Engineering a nanobody against an M67 family metallopeptidase

The binder covers a surface of an Erythrobacteraceae M67 family metallopeptidase made of short strands, flanking helices and adjoining loops. The strands offer largely nonpolar side chains and exposed backbone, while the helices add polar and acidic groups. All structures and outcomes here are computed predictions rather than measurements.

Target sequence: MRVTISSALMEEMFDHAASAAPHEACGIMLAADPANAEHITGLLPSPNVHPAPDTHFEIDPQILVDVLRQERAGGARVAGYYHSHPVGRARPSATDGALSPRDGRLWAIIGEGTAAFWRDGEDGFQKVSYLIDDR

Starting nanobody: QVQLQESGGGLVQAGGSLRLSCAASGTGFRINYMGWYRQAPGKEREFVAAIFRNGFESYADSVKGRFTISRDNAKNTVYLQMNSLKPEDTAVYYCAVFTYNRSSYTFGYYWGQGTQVTVSS

The two are predicted to dock like this:
Amino acid sequence: MRVTISSALMEEMFDHAASAAPHEACGIMLAADPANAEHITGLLPSPNVHPAPDTHFEIDPQILVDVLRQERAGGARVAGYYHSHPVGRARPSATDGALSPRDGRLWAIIGEGTAAFWRDGEDGFQKVSYLIDDR
Amino acid sequence: QVQLQESGGGLVQAGGSLRLSCAASGTGFRINYMGWYRQAPGKEREFVAAIFRNGFESYADSVKGRFTISRDNAKNTVYLQMNSLKPEDTAVYYCAVFTYNRSSYTFGYYWGQGTQVTVSS
């Protein structure tokens, strides 16, 4: 087991995906402990600012810059990103693979009523297991 | 549509304390993120502290142990308690608020006008 996340945060991602449909939802996953970026403790939903939001996502750059500033300053770690496939499975699409920064961050993908976590590594996306951790 | 009112800045001697407030007013929004940033003359705006929708807190290394962020959801207000103030804490402090309205599927990101904090040695 690699990733931990609360049921409330999982529900938040599912709710955002439902609200955004038929567009892709997207947002940022945060970890309070910089030494444990696999323990997700916060989410920050973003508008999808991509011009083709039914098949692509782009996190609002203003929000992304400010979240990265807080990480650089020693704040909460940017564990990764989430997005939804309104049509499609909870796995990286060809578009996701082509646009991936290969930065080792986590991606959570919501599709067909499920969620799956993926690590964006040098050799492409690798699926990672998760555990619900309700404190 | 969301308006921010910052208060609590001022002049204080080193080692002293101040409490900043940022009140968000308006209708039809929920707050996903409230944070404090600061900017000294000639420097980049830098992160100080934030509190997220689910209540967890984030602090810059430069303020950990000295500053505490909190919020009052009934008043849509965030507070920054600043203790053990140093001259290097001198800056204009800005409140930033990120909102989400689930019913209308709209987002907003708002900045306050800033409040001056001056710490004399």
């Amino acid at each position: 087991m690699r990733v931990t996340i609360s049921s409330a945060l999982m529900e938040e991602m599912f709710d955002h995906a439902a609200s955004a449909a038929p567009h892709e939802a997207c947002g940022i996953m945060l970890a309070a402990d910089p030494a444990n970026a696999e323990h997700i403790t916060g989410l920050l939903p973003s508008p999808n600012v991509h011009p083709a939001p039914d098949t692509h996502f782009e996190i609002d750059p203003q929000i992304l810059v400010d979240v990265l500033r807080q990480e650089r300053a020693g704040g909460a770690r940017v564990a990764g990103y989430y997005h939804s496939h309104p049509v499609g499975r909870a796995r990286p699409s060809a578009t996701d693979g082509a646009l991936s920064p290969r930065d080792g961050r986590l991606w959570a993908i919501i599709g067909e009523g499920t969620a799956a976590f993926w690590r964006d590594g040098e050799d492409g996306f690798q699926k990672v297991s998760y555990l619900i951790d309700d404190r | 549509q969301v308006q921010l009112q910052e208060s609590g800045g001022g002049l204080v001697q080193a080692g002293g304390s101040l409490r900043l407030s940022c009140a968000a007013s308006g209708t039809g929004f929920r707050i996903n993120y409230m944070g404090w940033y600061r900017q000294a003359p000639g420097k980049e705006r830098e992160f100080v502290a934030a509190i997220f929708r689910n209540g967890f807190e984030s602090y810059a290394d430069s303020v950990k142990g000295r500053f505490t962020i909190s919020r009052d959801n009934a008043k849509n207000t965030v507070y920054l308690q600043m203790n053990s103030l140093k001259p290097e804490d001198t800056a204009v402090y800005y409140c930033a608020v990120f909102t989400y309205n689930r019913s209308s599927y709209t987002f907003g990101y708002y900045w306050g006008q800033g409040t001056q904090v001056t710490v004399s040695s």

Residues are numbered sequentially along each chain, not by an antibody convention. Every change is made to the binder, and each trial is built on and compared with the template, the best design so far.

1. The first trial combines F52Y, R53D and F56L in CDR2 with Y100F in CDR3. F52 rests on target L30, and F56 on target L30, A32 and A76. R53 only grazes target E12, and Y100 target H16 and S19. The predicted outcome is a large decline in binding. No reliable pose emerges. Aspartate could be repelled by the acidic E12, but no single change can be blamed. The template stands.

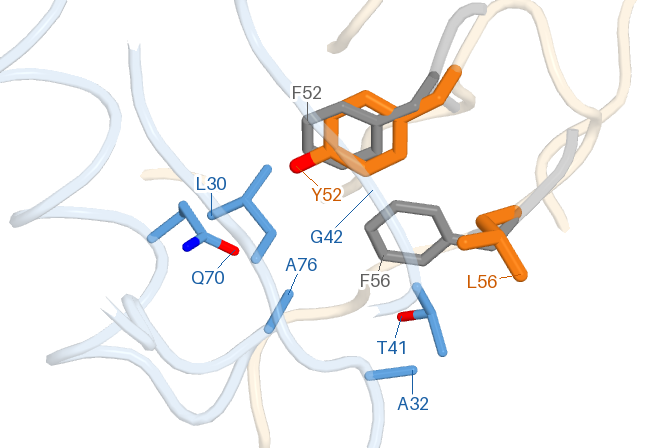
F56L and F52Y, laid onto the template's pose, near target L30, A32, Q70 and A76, with old side chains gray, new ones orange and target residues blue. Each close-up shows one of several predicted models, with close polar atoms joined by dashes; only those that persist from model to model count as bonds in the text.

2. F107Y adds a hydroxyl to a CDR3 ring that lies against target P45, S46 and P47. The model says this greatly weakens the interface, and the change is dropped. Y107 keeps that packing and hydrogen-bonds to target H16, while binder Y105 loses its contacts with target H16 and A20. The hydroxyl may crowd its neighbor, so an added hydrogen bond need not be a net gain.

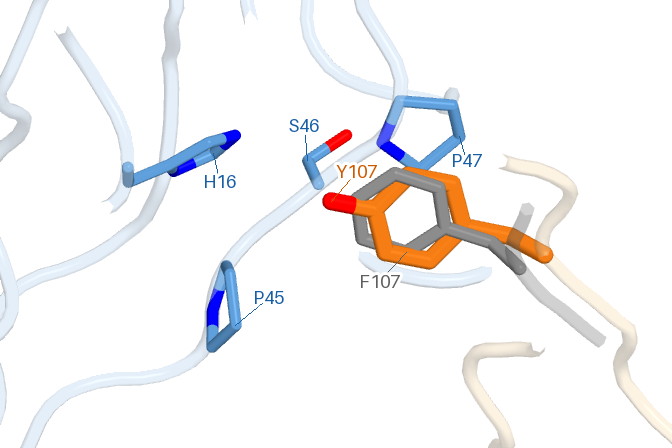
F107Y beside target H16, P45, S46 and P47.

3. F56L is tried alone, replacing the ring that covers target L30, A32 and A76. Binding drops sharply, per the model, and the template is kept. The variant has no dependable pose. With the rest of CDR2 as it is, the smaller leucine may be unable to fill this nonpolar patch.

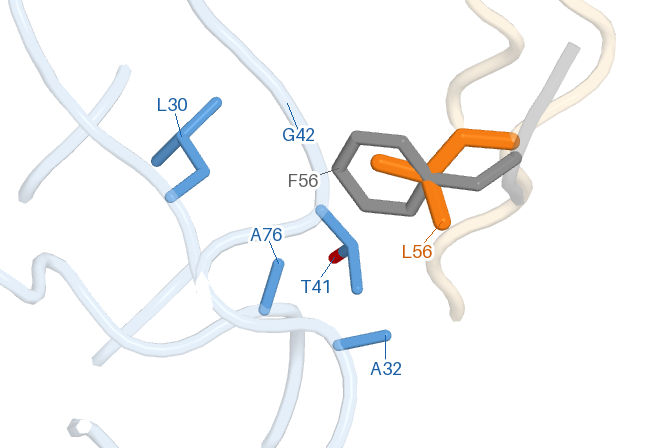
F56L, laid onto the template's pose, near target L30, A32, T41, G42 and A76.

4. This trial combines S58N and Y59R in CDR2 with R102L and Y109L in CDR3. S58 hydrogen-bonds to target Q70 and the A76 backbone, and Y59 brushes target G74 and G75. R102 forms a salt bridge with target D15, while Y109 packs against target Q62 and D66 and hydrogen-bonds to the latter. Together the changes greatly reduce predicted binding and are discarded. The binder shifts, N58 and R59 make little contact, and L102 and L109 merely lean on target H16 and D66, respectively. New hydrogen bonds from binder N32 and Y33 apparently cannot offset the lost polar anchors.

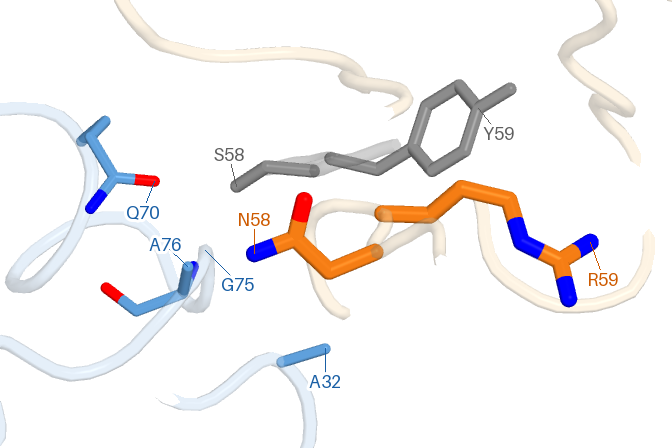
S58N and Y59R near target A32, Q70, G75 and A76.

5. Y33R replaces a CDR1 tyrosine that only just reaches target L44. The computed result is a large loss in binding relative to the template, which remains. No trustworthy pose is found. So light a contact does not explain the loss, though a charge may sit poorly beside leucine, or the ring may support the binder's own loops.

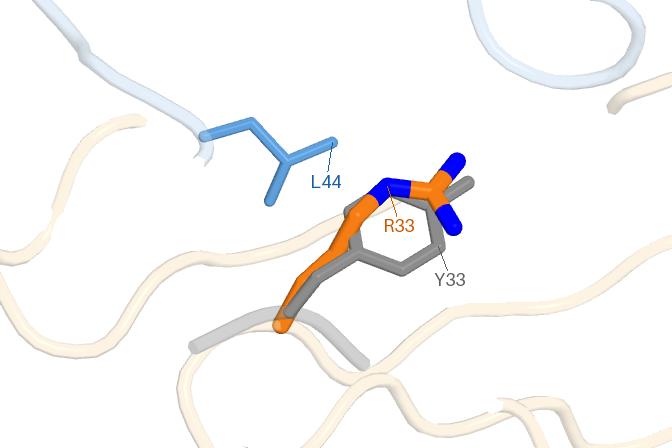
Y33R, laid onto the template's pose, beside target L44.

6. F52Y adds a hydroxyl to the CDR2 ring resting on target L30. Predicted binding improves, and this variant becomes the template. Y52 retains the packing and hydrogen-bonds to target Q70, while binder framework residue Y37 gains contacts with target D66 and R69. Tyrosine plausibly suits this boundary between nonpolar strand and polar helix because it can serve both.

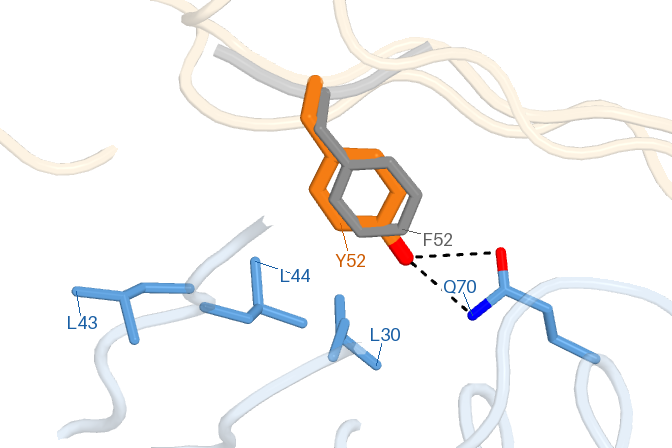
F52Y among target L30, L43, L44 and Q70.

7. S58N is combined with Y100V, R102S and Y109F in CDR3. In the template, S58 bonds to target Q70 and A76, Y100 lies on target P45, R102 pairs with target D15, and Y109 touches target Q62 and I63 and bonds to D66. The predicted outcome is a steep decline, so the template stays. No convincing pose remains. Removing the charge at 102 and the hydroxyl at 109 may cost both acidic contacts, but the changes cannot be separated.

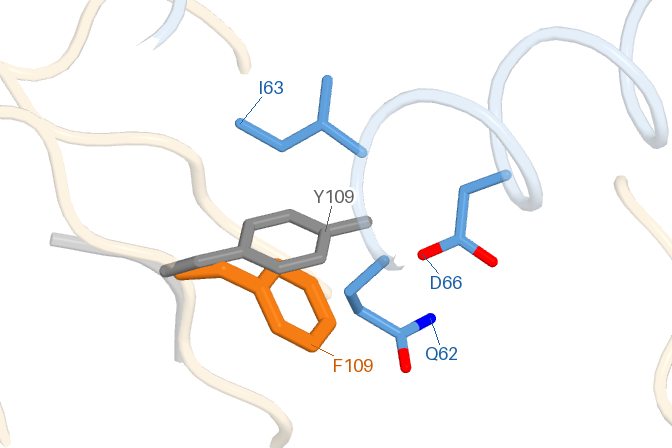
Y109F, laid onto the template's pose, near target Q62, I63 and D66.

8. F98Y alters the CDR3 ring nestled among target L44, P45, P47 and I63. The model says the interface stays about as strong, and the change is not adopted. Y98 hydrogen-bonds to the P45 backbone but loses contact with P47. The gain and loss may roughly cancel.

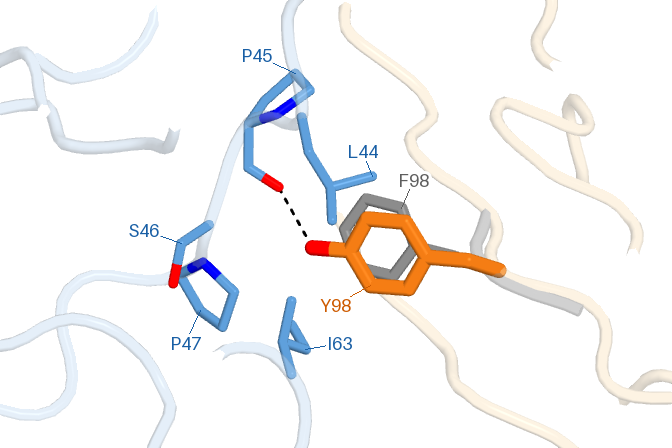
F98Y among target L44, P45, S46, P47 and I63.

9. N32L in CDR1 is tried with R53L, F56L and F98Y. N32 touches target P45, and R53 now forms a salt bridge with target E12. F56 covers target L30, A32 and A76, and F98 sits among target L44, P45, P47 and I63. Binding holds roughly steady, per the model, and the template is retained. L32 stays on P45, L53 hardly reaches E12, and Y98 again bonds to the P45 backbone. L56 meets target L30, A32 and T41, while binder R30 takes over the salt bridge. Something in this setting appears to accommodate leucine at 56.

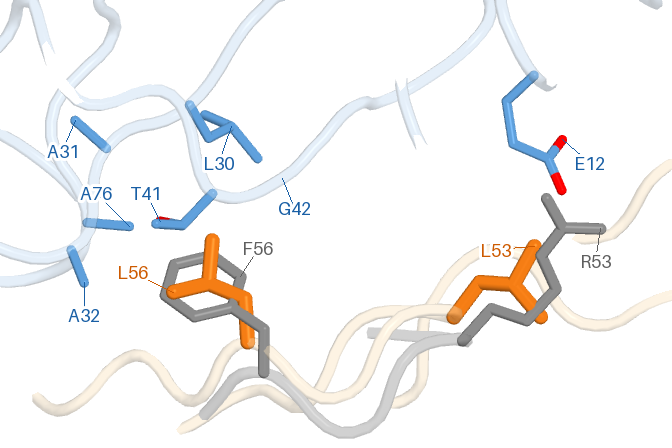
F56L and R53L near target E12, L30, A32, T41 and A76.

10. F56L is made alone in the Y52 template, again removing the ring from target L30, A32 and A76. It strongly reduces predicted binding and is set aside. The pose shifts, L56 packs only against target T41, and binder Y37 loses target D66 and R69. Y52 by itself therefore seems insufficient to accommodate the leucine.

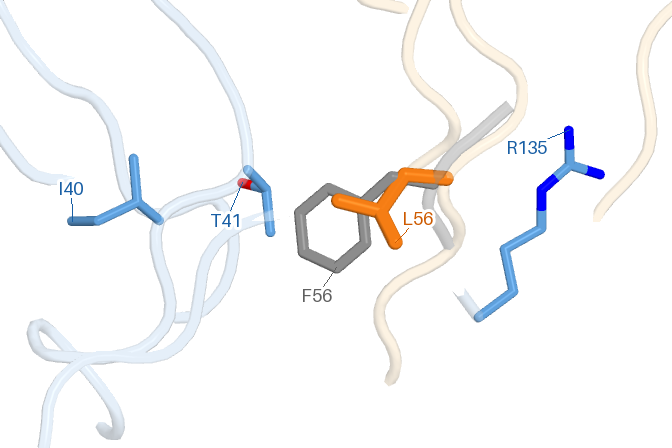
F56L, with the old binder laid onto the new pose, near target I40, T41 and R135.

11. R53N substitutes a short, neutral side chain for the arginine paired with target E12. The computed result is near parity in binding with the template, which is kept. N53 makes no lasting contact with the target. The salt bridge thus seems to contribute little, as is common when water competes for surface charges.

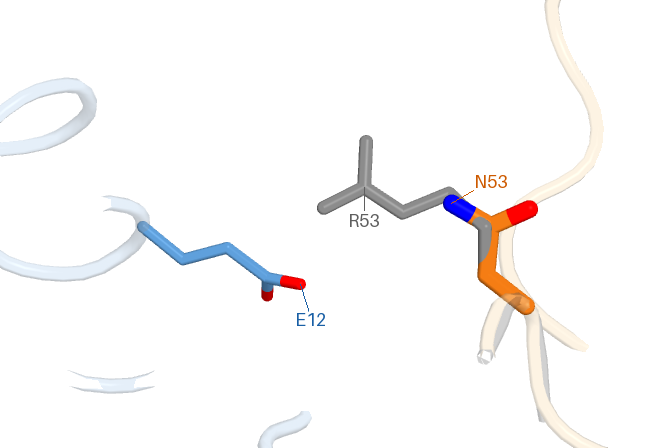
R53N near target E12.

12. N32L and Y33V in CDR1 accompany F98V and R102S in CDR3. N32 touches target P45, Y33 skims target L44, F98 packs among target L44, P45, P47 and I63, and R102 pairs with target D15. Predicted binding worsens markedly, leaving the template in place. No pose is credible. Shrinking both rings could hollow out the packing around L44, though the lost charge or the change at 32 may also matter.

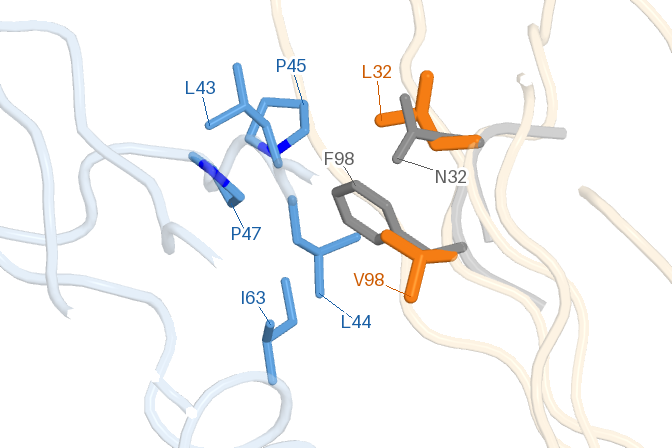
F98V and N32L, laid onto the template's pose, near target L43, L44, P45, P47 and I63.

13. R53K exchanges the arginine facing target E12 for another positive residue. The predicted outcome is essentially no change in binding, and the template stands. K53 preserves the salt bridge. Since asparagine does about as well, charge is probably not decisive here.

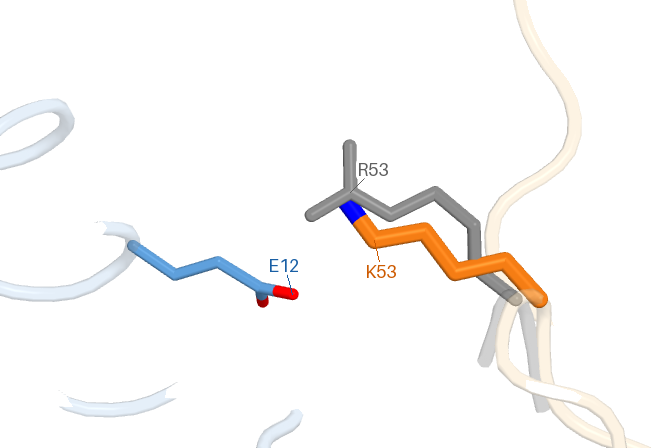
R53K beside target E12.

14. R53K is joined by R102Q, F107L and Y109N. R53 and R102 pair with target E12 and D15, respectively. F107 covers target P45 through P47, and Y109 contacts target Q62, I63 and D66. The model says the set severely weakens the interface, so it is dropped. No reliable pose results. Because R53K alone is tolerated, suspicion falls on the CDR3 changes, which remove two rings and a charge, without singling one out.

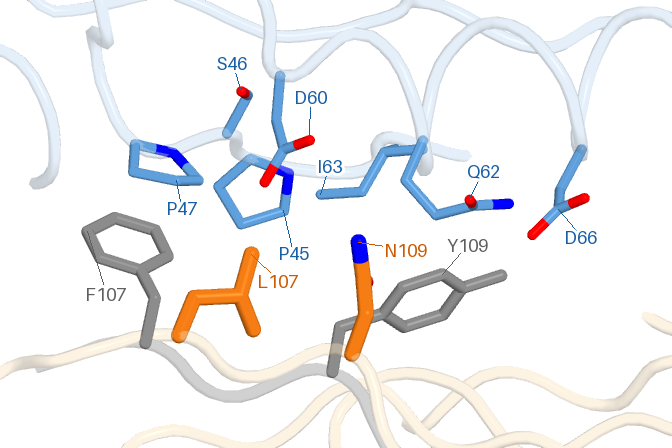
F107L and Y109N, laid onto the template's pose, near target P45, S46, P47, Q62, I63 and D66.

15. R53L, N54G and F56L in CDR2 are tried with Y105H in CDR3. R53 pairs with target E12, N54 bonds to the target T41 backbone, and F56 covers target L30, A32 and A76. Y105 lies along target H16, S19 and A20, bonding to H16. Binding rises, per the model, and all four changes enter the template. L53 packs against target E12, L43 and P45 and forms a backbone-to-backbone hydrogen bond with L43. G54 makes only glancing contact, but L56 spreads across target L30, A31, A32, T41, G42 and A76. H105 rests on target S19 and bonds to its backbone, and binder R30 pairs with target E12. Glycine's flexibility may let CDR2 settle closer to the strands, although no change is isolated.

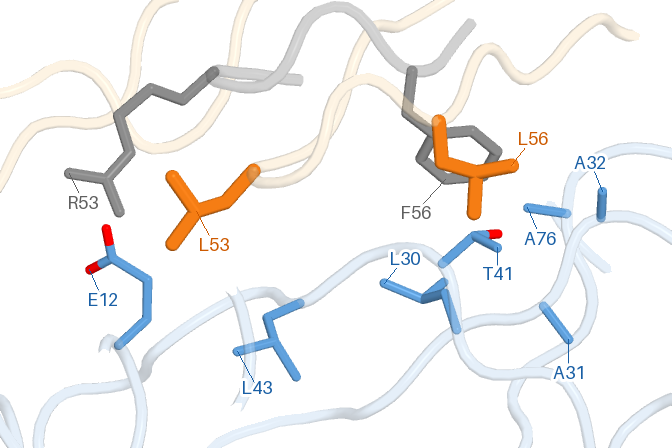
F56L and R53L among target E12, L30, A31, A32, T41, L43 and A76.

16. Y100T shortens a CDR3 side chain that now hydrogen-bonds to target S19. The change does not appreciably alter predicted binding and is not carried forward. T100 has no persistent target contact, and binder H105 loses its bond to the S19 backbone. These bonds therefore appear to contribute little.

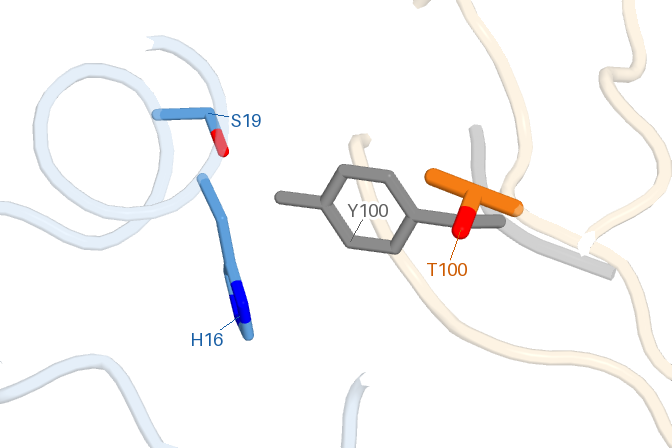
Y100T near target H16 and S19.

The best design comes from trial 15. It carries F52Y, R53L, N54G, F56L and Y105H, and is predicted to bind far better than the starting nanobody, with a confidently modelled interface.

Final nanobody: QVQLQESGGGLVQAGGSLRLSCAASGTGFRINYMGWYRQAPGKEREFVAAIYLGGLESYADSVKGRFTISRDNAKNTVYLQMNSLKPEDTAVYYCAVFTYNRSSHTFGYYWGQGTQVTVSS

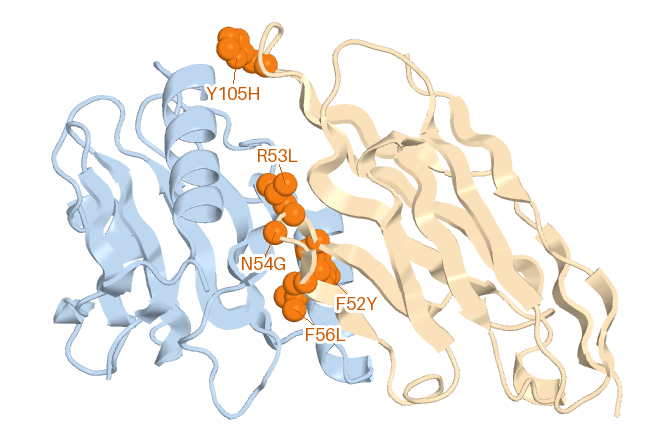
The whole final complex, with the target pale blue, the binder pale orange and side chains that differ from the start as orange spheres.

The predictions favor nonpolar coverage of the target's strands, bordered by hydrogen bonds. Binder position 52 prefers tyrosine over target L30, the only gain traced to a single change. Leucines at binder 53 and 56 fit around target L43, L30 and A32 in the company of G54 and H105. Leucine at 56 fares badly alone and is tolerated only in combinations that include L53.

The predictions also favor keeping binder Y33 beside target L44, phenylalanine or tyrosine at binder 98 against target L44 and I63, and phenylalanine at binder 107 over target P45 through P47. Binder S58, which bonds to target Q70 and A76, and R102, which pairs with target D15, are prudent to retain, as is Y109, although it makes no steady contact in the final pose. These three are changed only in groups, so their individual worth is uncertain. A positive charge at binder 53 and a ring at 100 appear optional. The changes to avoid are arginine at 33, tyrosine at 107, leucine at 56 on its own, and stripping several rings or polar anchors at once.